# Shaping a nanobody against a bacterial SUI1 domain

A lysine on one of the target's strands is the landmark of this site, offering a binder both a charged tip and a long hydrocarbon stem. It belongs to a bacterial SUI1 domain-containing protein, and the binder is a 117-residue nanobody. All structures and binding effects here are computed, not measured.

Target sequence: MNNSRLVWSSDGGDLRKKRAGGTSTVDESTLQLKVRRLTSGKGRTVIEITGLPRNKSWCKDLASQLKKGLGTGGAYKDDFIEIHGEKLEQVTSMLDDRSLKWKKTGG

Starting nanobody: QVQLQESGGGLVQAGGSLRLSCKASGILADIKSNTWYRQAPGKERELVALIFDDDDTATVDSVKGRFTISRDNVQNTVYLEMNNLKPEDTAVYYCNAYDAVSDRNYWGQGTQVTVSS

Here is the predicted structure of the unmutated complex.
């Protein structure tokens, strides 16, 4: 089962919520996420993920998984996910672990 | 609950300047960041700049040096100062407020910026 981590996610453990939220309607094989590193004026790093599908529940689940797996702050903002911290390699490793295609952009 | 209203858009010649405003009202104590997005016709919405609750900012490379995000906490307004505007900056600009306590985003309705050559 290619989404078992989503199914047993610790963010609520509710499999019905994830299925009802439309995660099953996203064809992940069609995605190419775009990952960008931004640096703030005070040296804070923000990792921006775009190229997200139009499925808010799927995107929120990904954002939650990343925030929990990295132990860091972040937000889902409809068209992108922010991850706060110097975590580019860890973010891209987690995307690889989910078999999500991605490309580094900008930065 | 937060309400946001953008203003300051319009038509400007290339090389010109505009300042966008995003006035916030409602319960603002838990807002951790504000962001400007933009969306050009036929393109995906993209991040332009963000400001954190300690006034730290980040700006995407395509507008760095030309656009500045700032905030006035007395007037509860976030600004995007846009200088040396180019036709590729033409887009609807949206502001966003993120409440990290409730994990909720609030959006304005957008303001059109059109840069003519």
């Amino acid at each position: 089962m290619n989404n078992s981590r989503l199914v047993w996610s610790s963010d609520g453990g509710d499999l019905r919520k994830k299925r009802a939220g439309g995660t099953s309607t996203v064809d992940e094989s069609t995605l190419q996420l775009k990952v960008r590193r931004l640096t703030s004026g005070k040296g804070r790093t923000v990792i921006e993920i775009t190229g997200l599908p139009r499925n808010k529940s799927w995107c929120k689940d990904l954002a939650s998984q990343l925030k929990k797996g990295l132990g860091t702050g972040g937000a889902y903002k409809d068209d992108f996910i922010e991850i706060h911290g110097e975590k580019l390699e860890q973010v891209t490793s987690m995307l690889d672990d989910r078999s999500l295609k991605w490309k580094k952009t900008g930065g | 609950q937060v309400q946001l209203q953008e203003s300051g858009g319009g038509l400007v010649q290339a090389g010109g300047s505009l300042r966008l405003s995003c006035k916030a009202s409602g319960i603002l104590a838990d807002i951790k960041s504000n962001t400007w997005y933009r969306q050009a016709p036929g393109k995906e919405r993209e991040l332009v700049a963000l400001i954190f609750d300690d006034d730290d900012t980040a700006t995407v490379d395509s507008v760095k040096g030309r656009f500045t995000i700032s905030r006035d906490n007395v007037q509860n307004t976030v600004y995007l100062e846009m200088n040396n505007l180019k036709p590729e900056d033409t887009a609807v600009y949206y502001c966003n407020a993120y409440d990290a306590v409730s994990d909720r985003n609030y959006w304005g309705q957008g303001t059109q910026v059109t840069v003519s050559s």

Numbering is sequential along each chain, not by an antibody scheme. The lysine is target K77, met by the nanobody's CDR1, CDR3 and framework, while CDR2 lies against the target's stretch from S40 to V46. Each variant is made from, and compared with, the best design so far, called the baseline.

## 1. F52→Q

With F52→Q in CDR2, predicted affinity decreases sharply. The phenylalanine rests against target R44 and V46, and the glutamine variant cannot be placed reliably. A flexible amide is probably a poor substitute for a flat ring against valine and the arginine's stem.

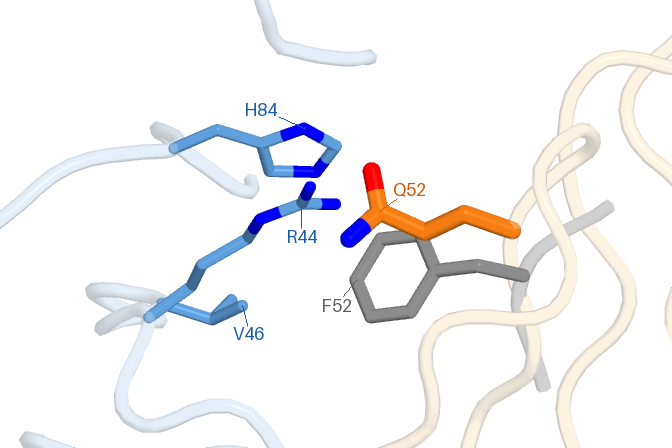
F52→Q near target R44, V46 and H84, with the old side chain gray, the new one orange and target residues blue. Dashes in these pictures mark polar contacts in a single prediction; some don't hold up in repeat predictions, and the text doesn't count them.

## 2. D54→E and Y98→L

Pairing D54→E in CDR2 with Y98→L in CDR3 is expected to enhance affinity greatly. E54 keeps a backbone hydrogen bond to target K42 but gives up the aspartate's salt bridges to K42 and R44. L98, like the tyrosine, touches target A75. Elsewhere, binder D53 picks up target R44, F52 reaches target S40, and K32 meets target H84. The gain may lie in this resettling, though neither mutation can be credited alone. Both enter the baseline.

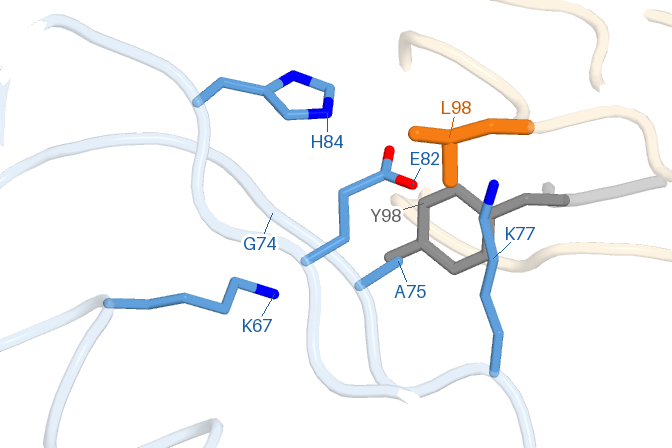
Y98→L with target G74, A75, K77 and H84.

## 3. L98→W

L98→W in CDR3 scores below the baseline. The indole keeps target A75 and reaches H84, which binder K32 no longer touches. Binder Y37 gains a hydrogen bond to target E82, and D55 a salt bridge to target K42. These contacts do not explain the decline, and leucine stays.

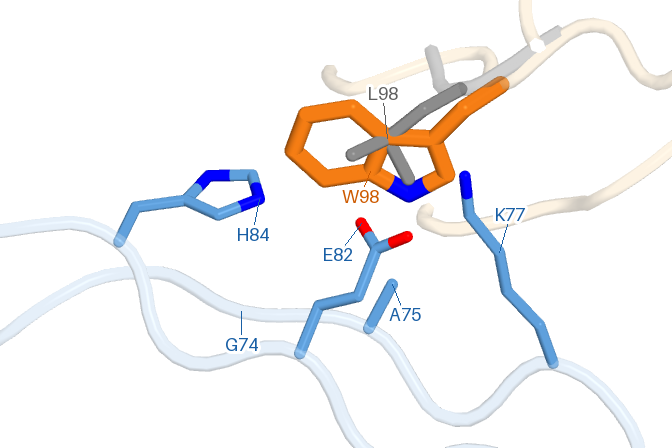
L98→W with target A75, E82 and H84.

## 4. D56→E

Predicted binding is much weaker with D56→E in CDR2. The aspartate hydrogen-bonds to target S40 and the backbone of G41 and K42, and forms a salt bridge with R44. Glutamate keeps the charge, yet no dependable pose emerges. One extra methylene likely pushes the carboxylate out of this close-fitting network.

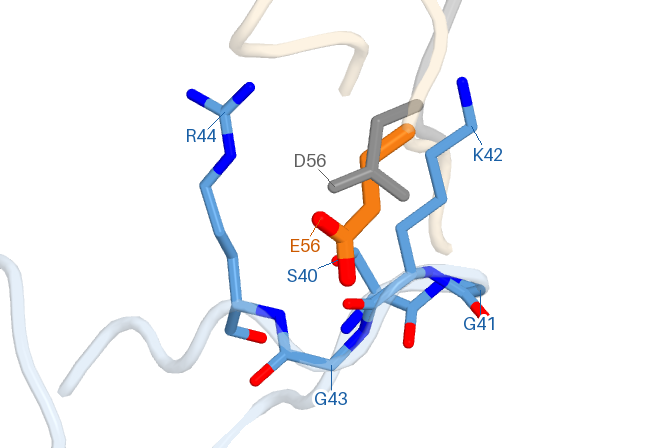
D56→E, laid onto the earlier design's pose, with target S40, G41, K42 and R44.

## 5. A58→I

Predicted affinity increases with A58→I in CDR2. Alanine reaches only target L38 and S40, whereas isoleucine adds T39 and V46. The branched hydrocarbon seems to cover a largely nonpolar patch of strand that a methyl group leaves exposed. I58 joins the baseline.

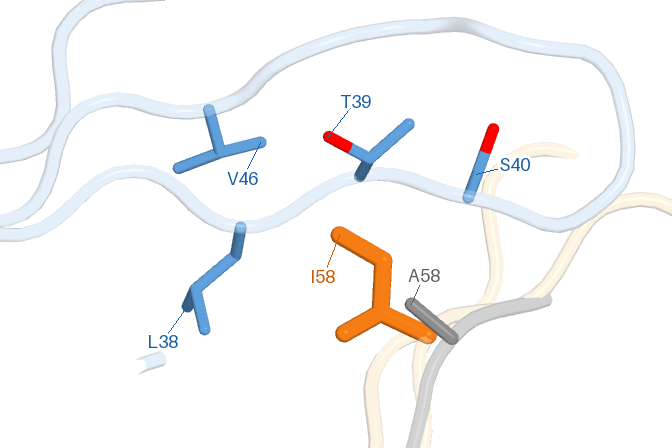
A58→I, with the old binder laid onto the new pose, beside target L38, T39, S40 and V46.

## 6. K32→H and I58→K

K32→H in CDR1 with I58→K in CDR2 leaves predicted affinity essentially unchanged. H32 adds a hydrogen bond to the existing contact with target H84, while K58 retains only T39 of the isoleucine's partners. Binder T35 loses its bond to target K77, and D53 and D56 lose their salt bridges to target R44. Gains may offset losses, but the contacts hardly account for a tie. Neither mutation is kept.

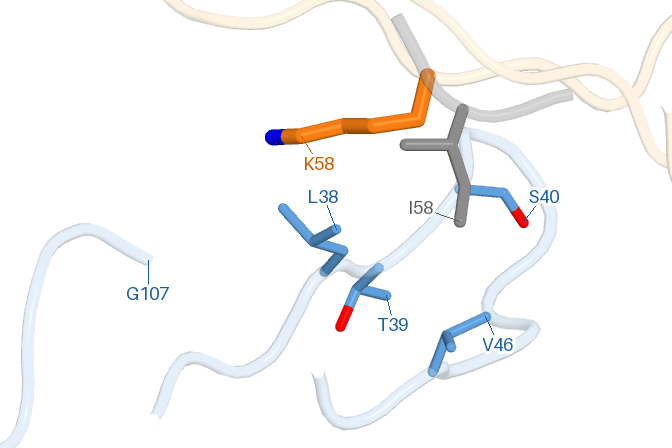
I58→K with target L38, T39, S40 and V46.

## 7. T35→D and L50→N

Together, T35→D in CDR1 and L50→N in CDR2 are expected to reduce affinity severely. In the baseline, T35 hydrogen-bonds to target K77 and L50 just grazes target E82. The variant has no trustworthy pose. Aspartate might seem a natural partner for lysine, but enclosing extra polar groups can be costly, and either mutation could be responsible.

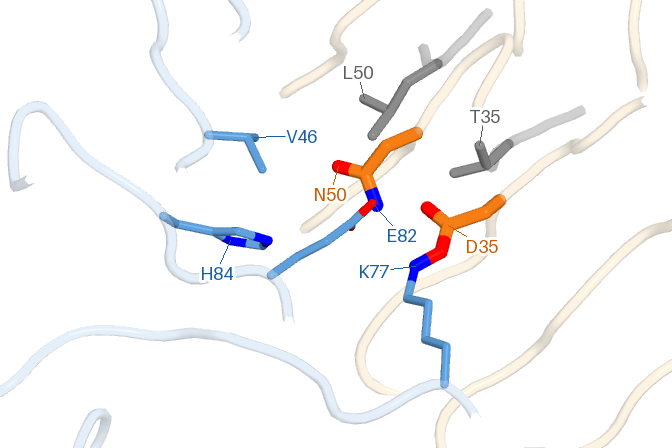
T35→D and L50→N with target V46, K77, E82 and H84.

## 8. D55→E and L98→S

Predicted binding is weaker for D55→E in CDR2 combined with L98→S in CDR3. Position 55 loses its salt bridge to target K42, and serine only brushes target A75 and K77, where leucine sits against A75. Binder K32 also leaves target H84. E54 regains a backbone hydrogen bond to target K42, apparently too little to compensate.

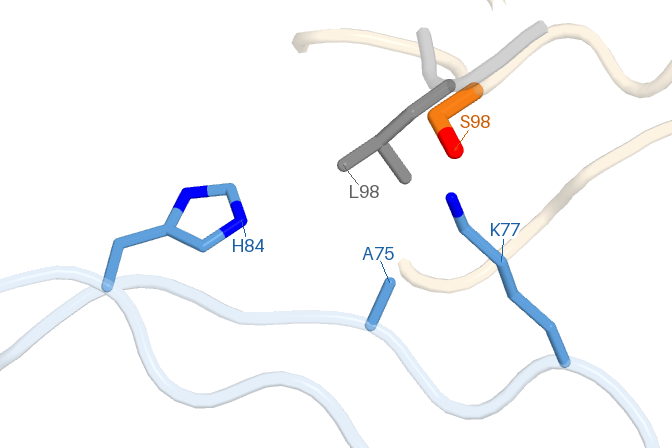
L98→S with target A75, K77 and H84.

## 9. N105→L

N105→L in CDR3 scores far below the baseline. Asparagine hydrogen-bonds to the backbone of target Y76 and lies against K77, and leucine keeps only the latter contact. Binder K32, N96 and L98 also lose their holds on target H84, K77 and A75, respectively. Leaving that backbone without a partner may loosen this whole side of the interface.

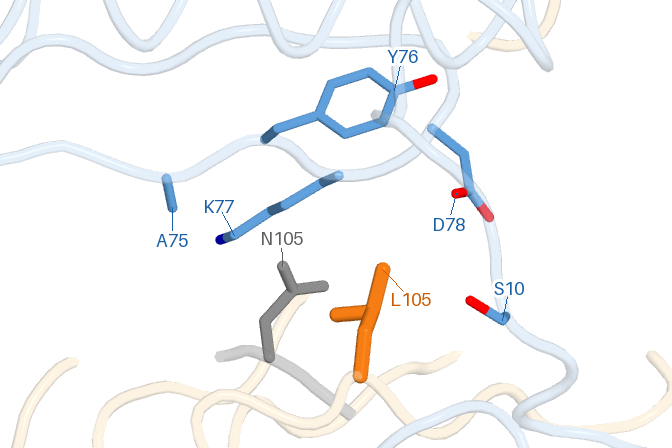
N105→L with target A75, Y76 and K77.

## 10. E54→D

The CDR2 reversion E54→D is expected to reduce affinity. In this baseline, glutamate has no persistent target contact, whereas aspartate makes a backbone hydrogen bond to target K42 and salt bridges to K42 and R44. Binder D53, however, loses R44. Perhaps the neighboring aspartates compete for one arginine. E54 stays, a reminder that more salt bridges need not mean a better design.

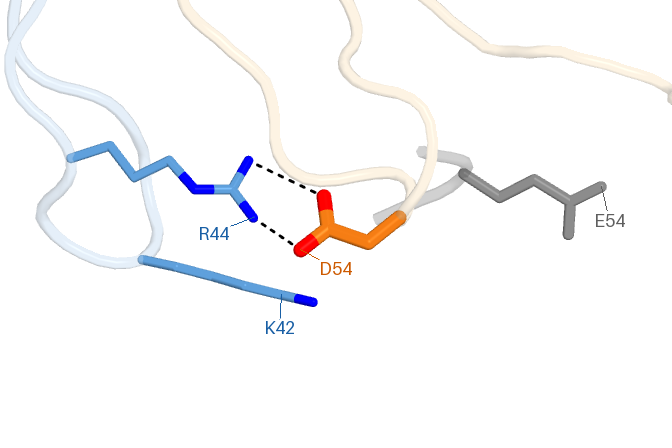
E54→D, with the old binder laid onto the new pose, beside target K42 and R44.

## 11. I58→S and N96→Q

Predicted affinity decreases steeply with I58→S in CDR2 and N96→Q in CDR3. The variant finds no convincing pose. Serine is too small to cover the target's L38 and V46 patch as isoleucine does, and the longer glutamine may misplace the amide that hydrogen-bonds to target K77. The two effects cannot be separated.

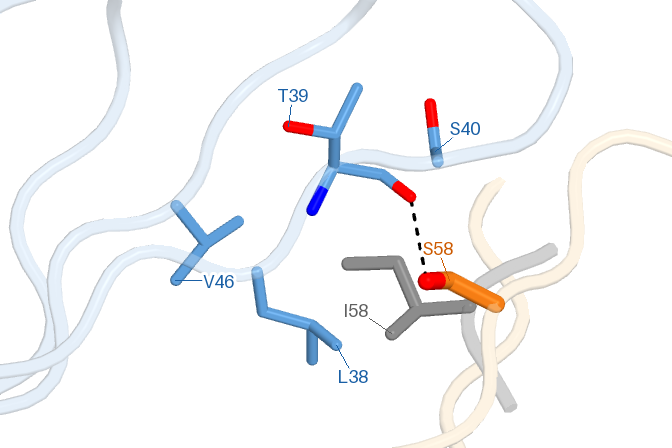
I58→S with target L38, T39, S40 and V46.

## 12. N105→K

For N105→K in CDR3, predicted binding is far weaker. The lysine leans on target Y76 and forms a salt bridge with E82, but gives up both the K77 contact and the hydrogen bond to the Y76 backbone. As with leucine, that backbone goes unanswered, and the new charge pair seems unable to make up for it.

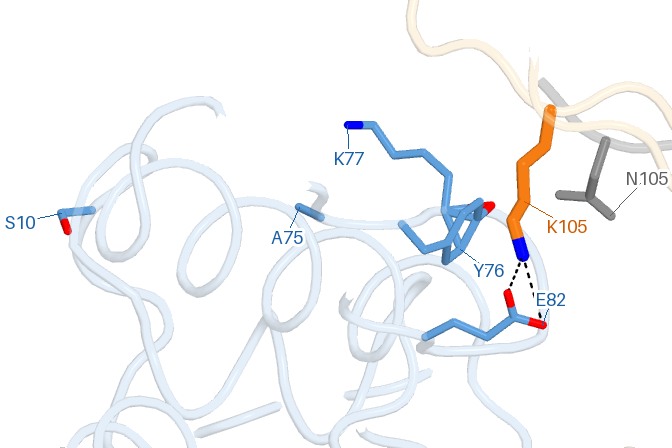
N105→K with target Y76, K77 and E82.

## 13. I58→T and L98→G

I58→T in CDR2 plus L98→G in CDR3 scores far below the baseline. Threonine hydrogen-bonds to the backbone of target T39 and still touches S40, but abandons L38 and V46. Glycine loses target A75, and binder K32 leaves target H84. Binder L47 and E54 gain contacts with target E48 and K42, respectively, yet shedding nonpolar surface in two places probably costs more.

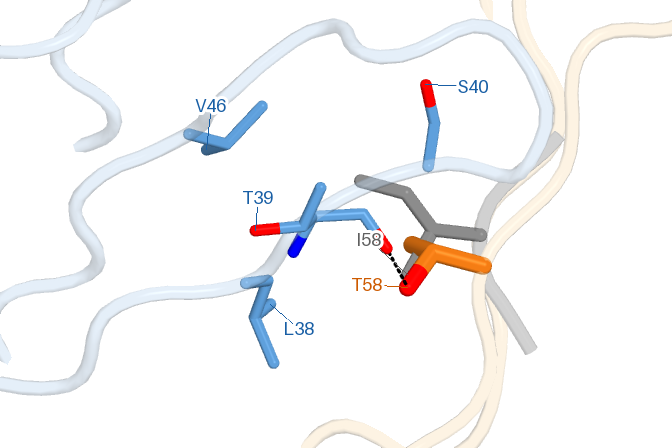
I58→T with target L38, T39, S40 and V46.

## 14. D56→N and D103→V

D56→N in CDR2 and D103→V in CDR3 together are expected to reduce affinity drastically. N56 keeps the hydrogen bond to target S40 but merely touches R44, losing the salt bridge and the backbone bonds to G41 and K42. Binder T57 also lets go of target G41, and V103 cannot replace the salt bridge to target K67. Removing acids from both basic patches plausibly explains the drop, with each share unknown.

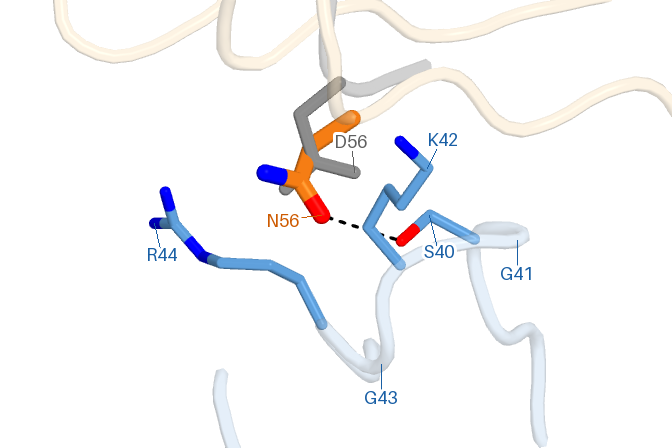
D56→N with target S40, G41, K42 and R44.

## 15. D103→M and N105→D

With D103→M and N105→D, both in CDR3, predicted affinity decreases greatly. Methionine trades the salt bridge to target K67 for a contact with G74. D105 stays against target K77, which binder L98 now also touches, but loses the hydrogen bond to the Y76 backbone. Unlike asparagine, a charged aspartate side chain cannot donate one. Either lost polar link could matter.

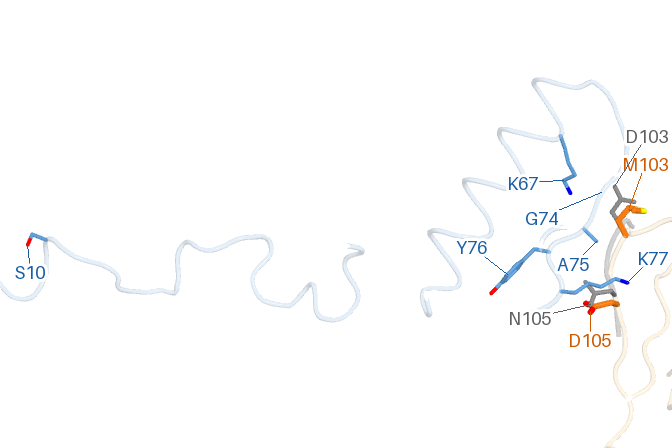
D103→M and N105→D with target K67, G74, Y76 and K77.

## 16. L98→W and N105→T

Predicted binding is stronger with L98→W and N105→T in CDR3. Where leucine touches only target A75, the indole spreads across G74, A75, K77 and H84. T105 keeps target K77 and drops the bond to the Y76 backbone, but binder D103 now supplies one. Framework R45 gains a salt bridge to target D79, while binder K32 and N96 lose contacts with target H84 and K77, respectively. Since L98→W alone scores below its baseline, the compact threonine may be what lets the ring settle. Both mutations are kept.

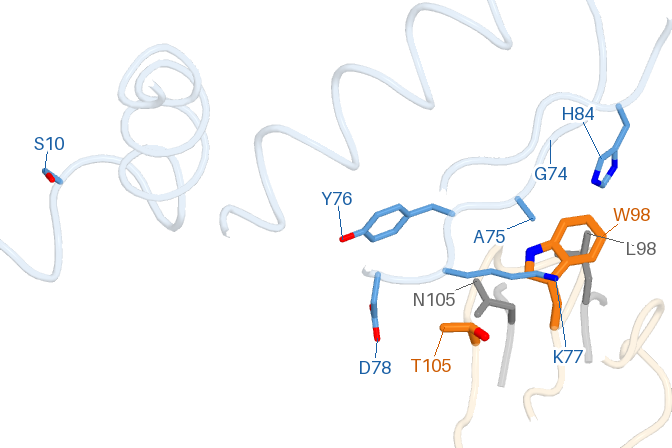
L98→W and N105→T with target G74, A75, Y76, K77 and H84.

## What the target asks of a binder

The best design overall is variant 16, carrying D54→E, A58→I, Y98→W and N105→T. Its interface is modelled with confidence, and its predicted binding is far stronger than the starting nanobody's.

Final nanobody: QVQLQESGGGLVQAGGSLRLSCKASGILADIKSNTWYRQAPGKERELVALIFDEDDTITVDSVKGRFTISRDNVQNTVYLEMNNLKPEDTAVYYCNAWDAVSDRTYWGQGTQVTVSS

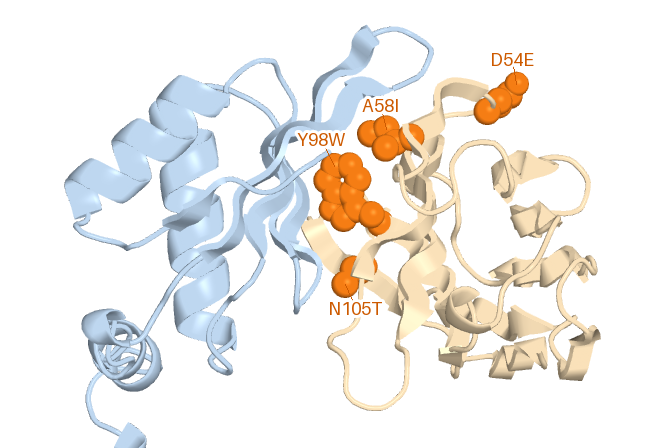
The final complex, with the target pale blue, the binder pale orange and side chains that differ from the start as orange spheres.

In CDR2, the predictions favor aspartate at binder position 56, fitted to the target's S40 to R44 turn. Binder D53 and D55 pair with target R44 and K42, and glutamate is preferred at 54 despite making no steady contact. Beside these acids, binder F52 provides an aromatic face against target R44 and V46, and I58 provides nonpolar bulk over target L38 and V46.

Around target K77, the predictions favor binder T35 as a hydrogen-bond partner, with W107 and the W98 and T105 pair enclosing the side chain. Binder D103 serves both target K67 and the Y76 backbone.

They disfavor lengthening or neutralizing binder D56, putting glutamine at 52, and placing leucine or lysine at 105, which leaves the target's Y76 backbone unpartnered. Small residues at 58 or 98 and nonpolar ones at 103 also look unfavorable, though that evidence comes mostly from paired mutations.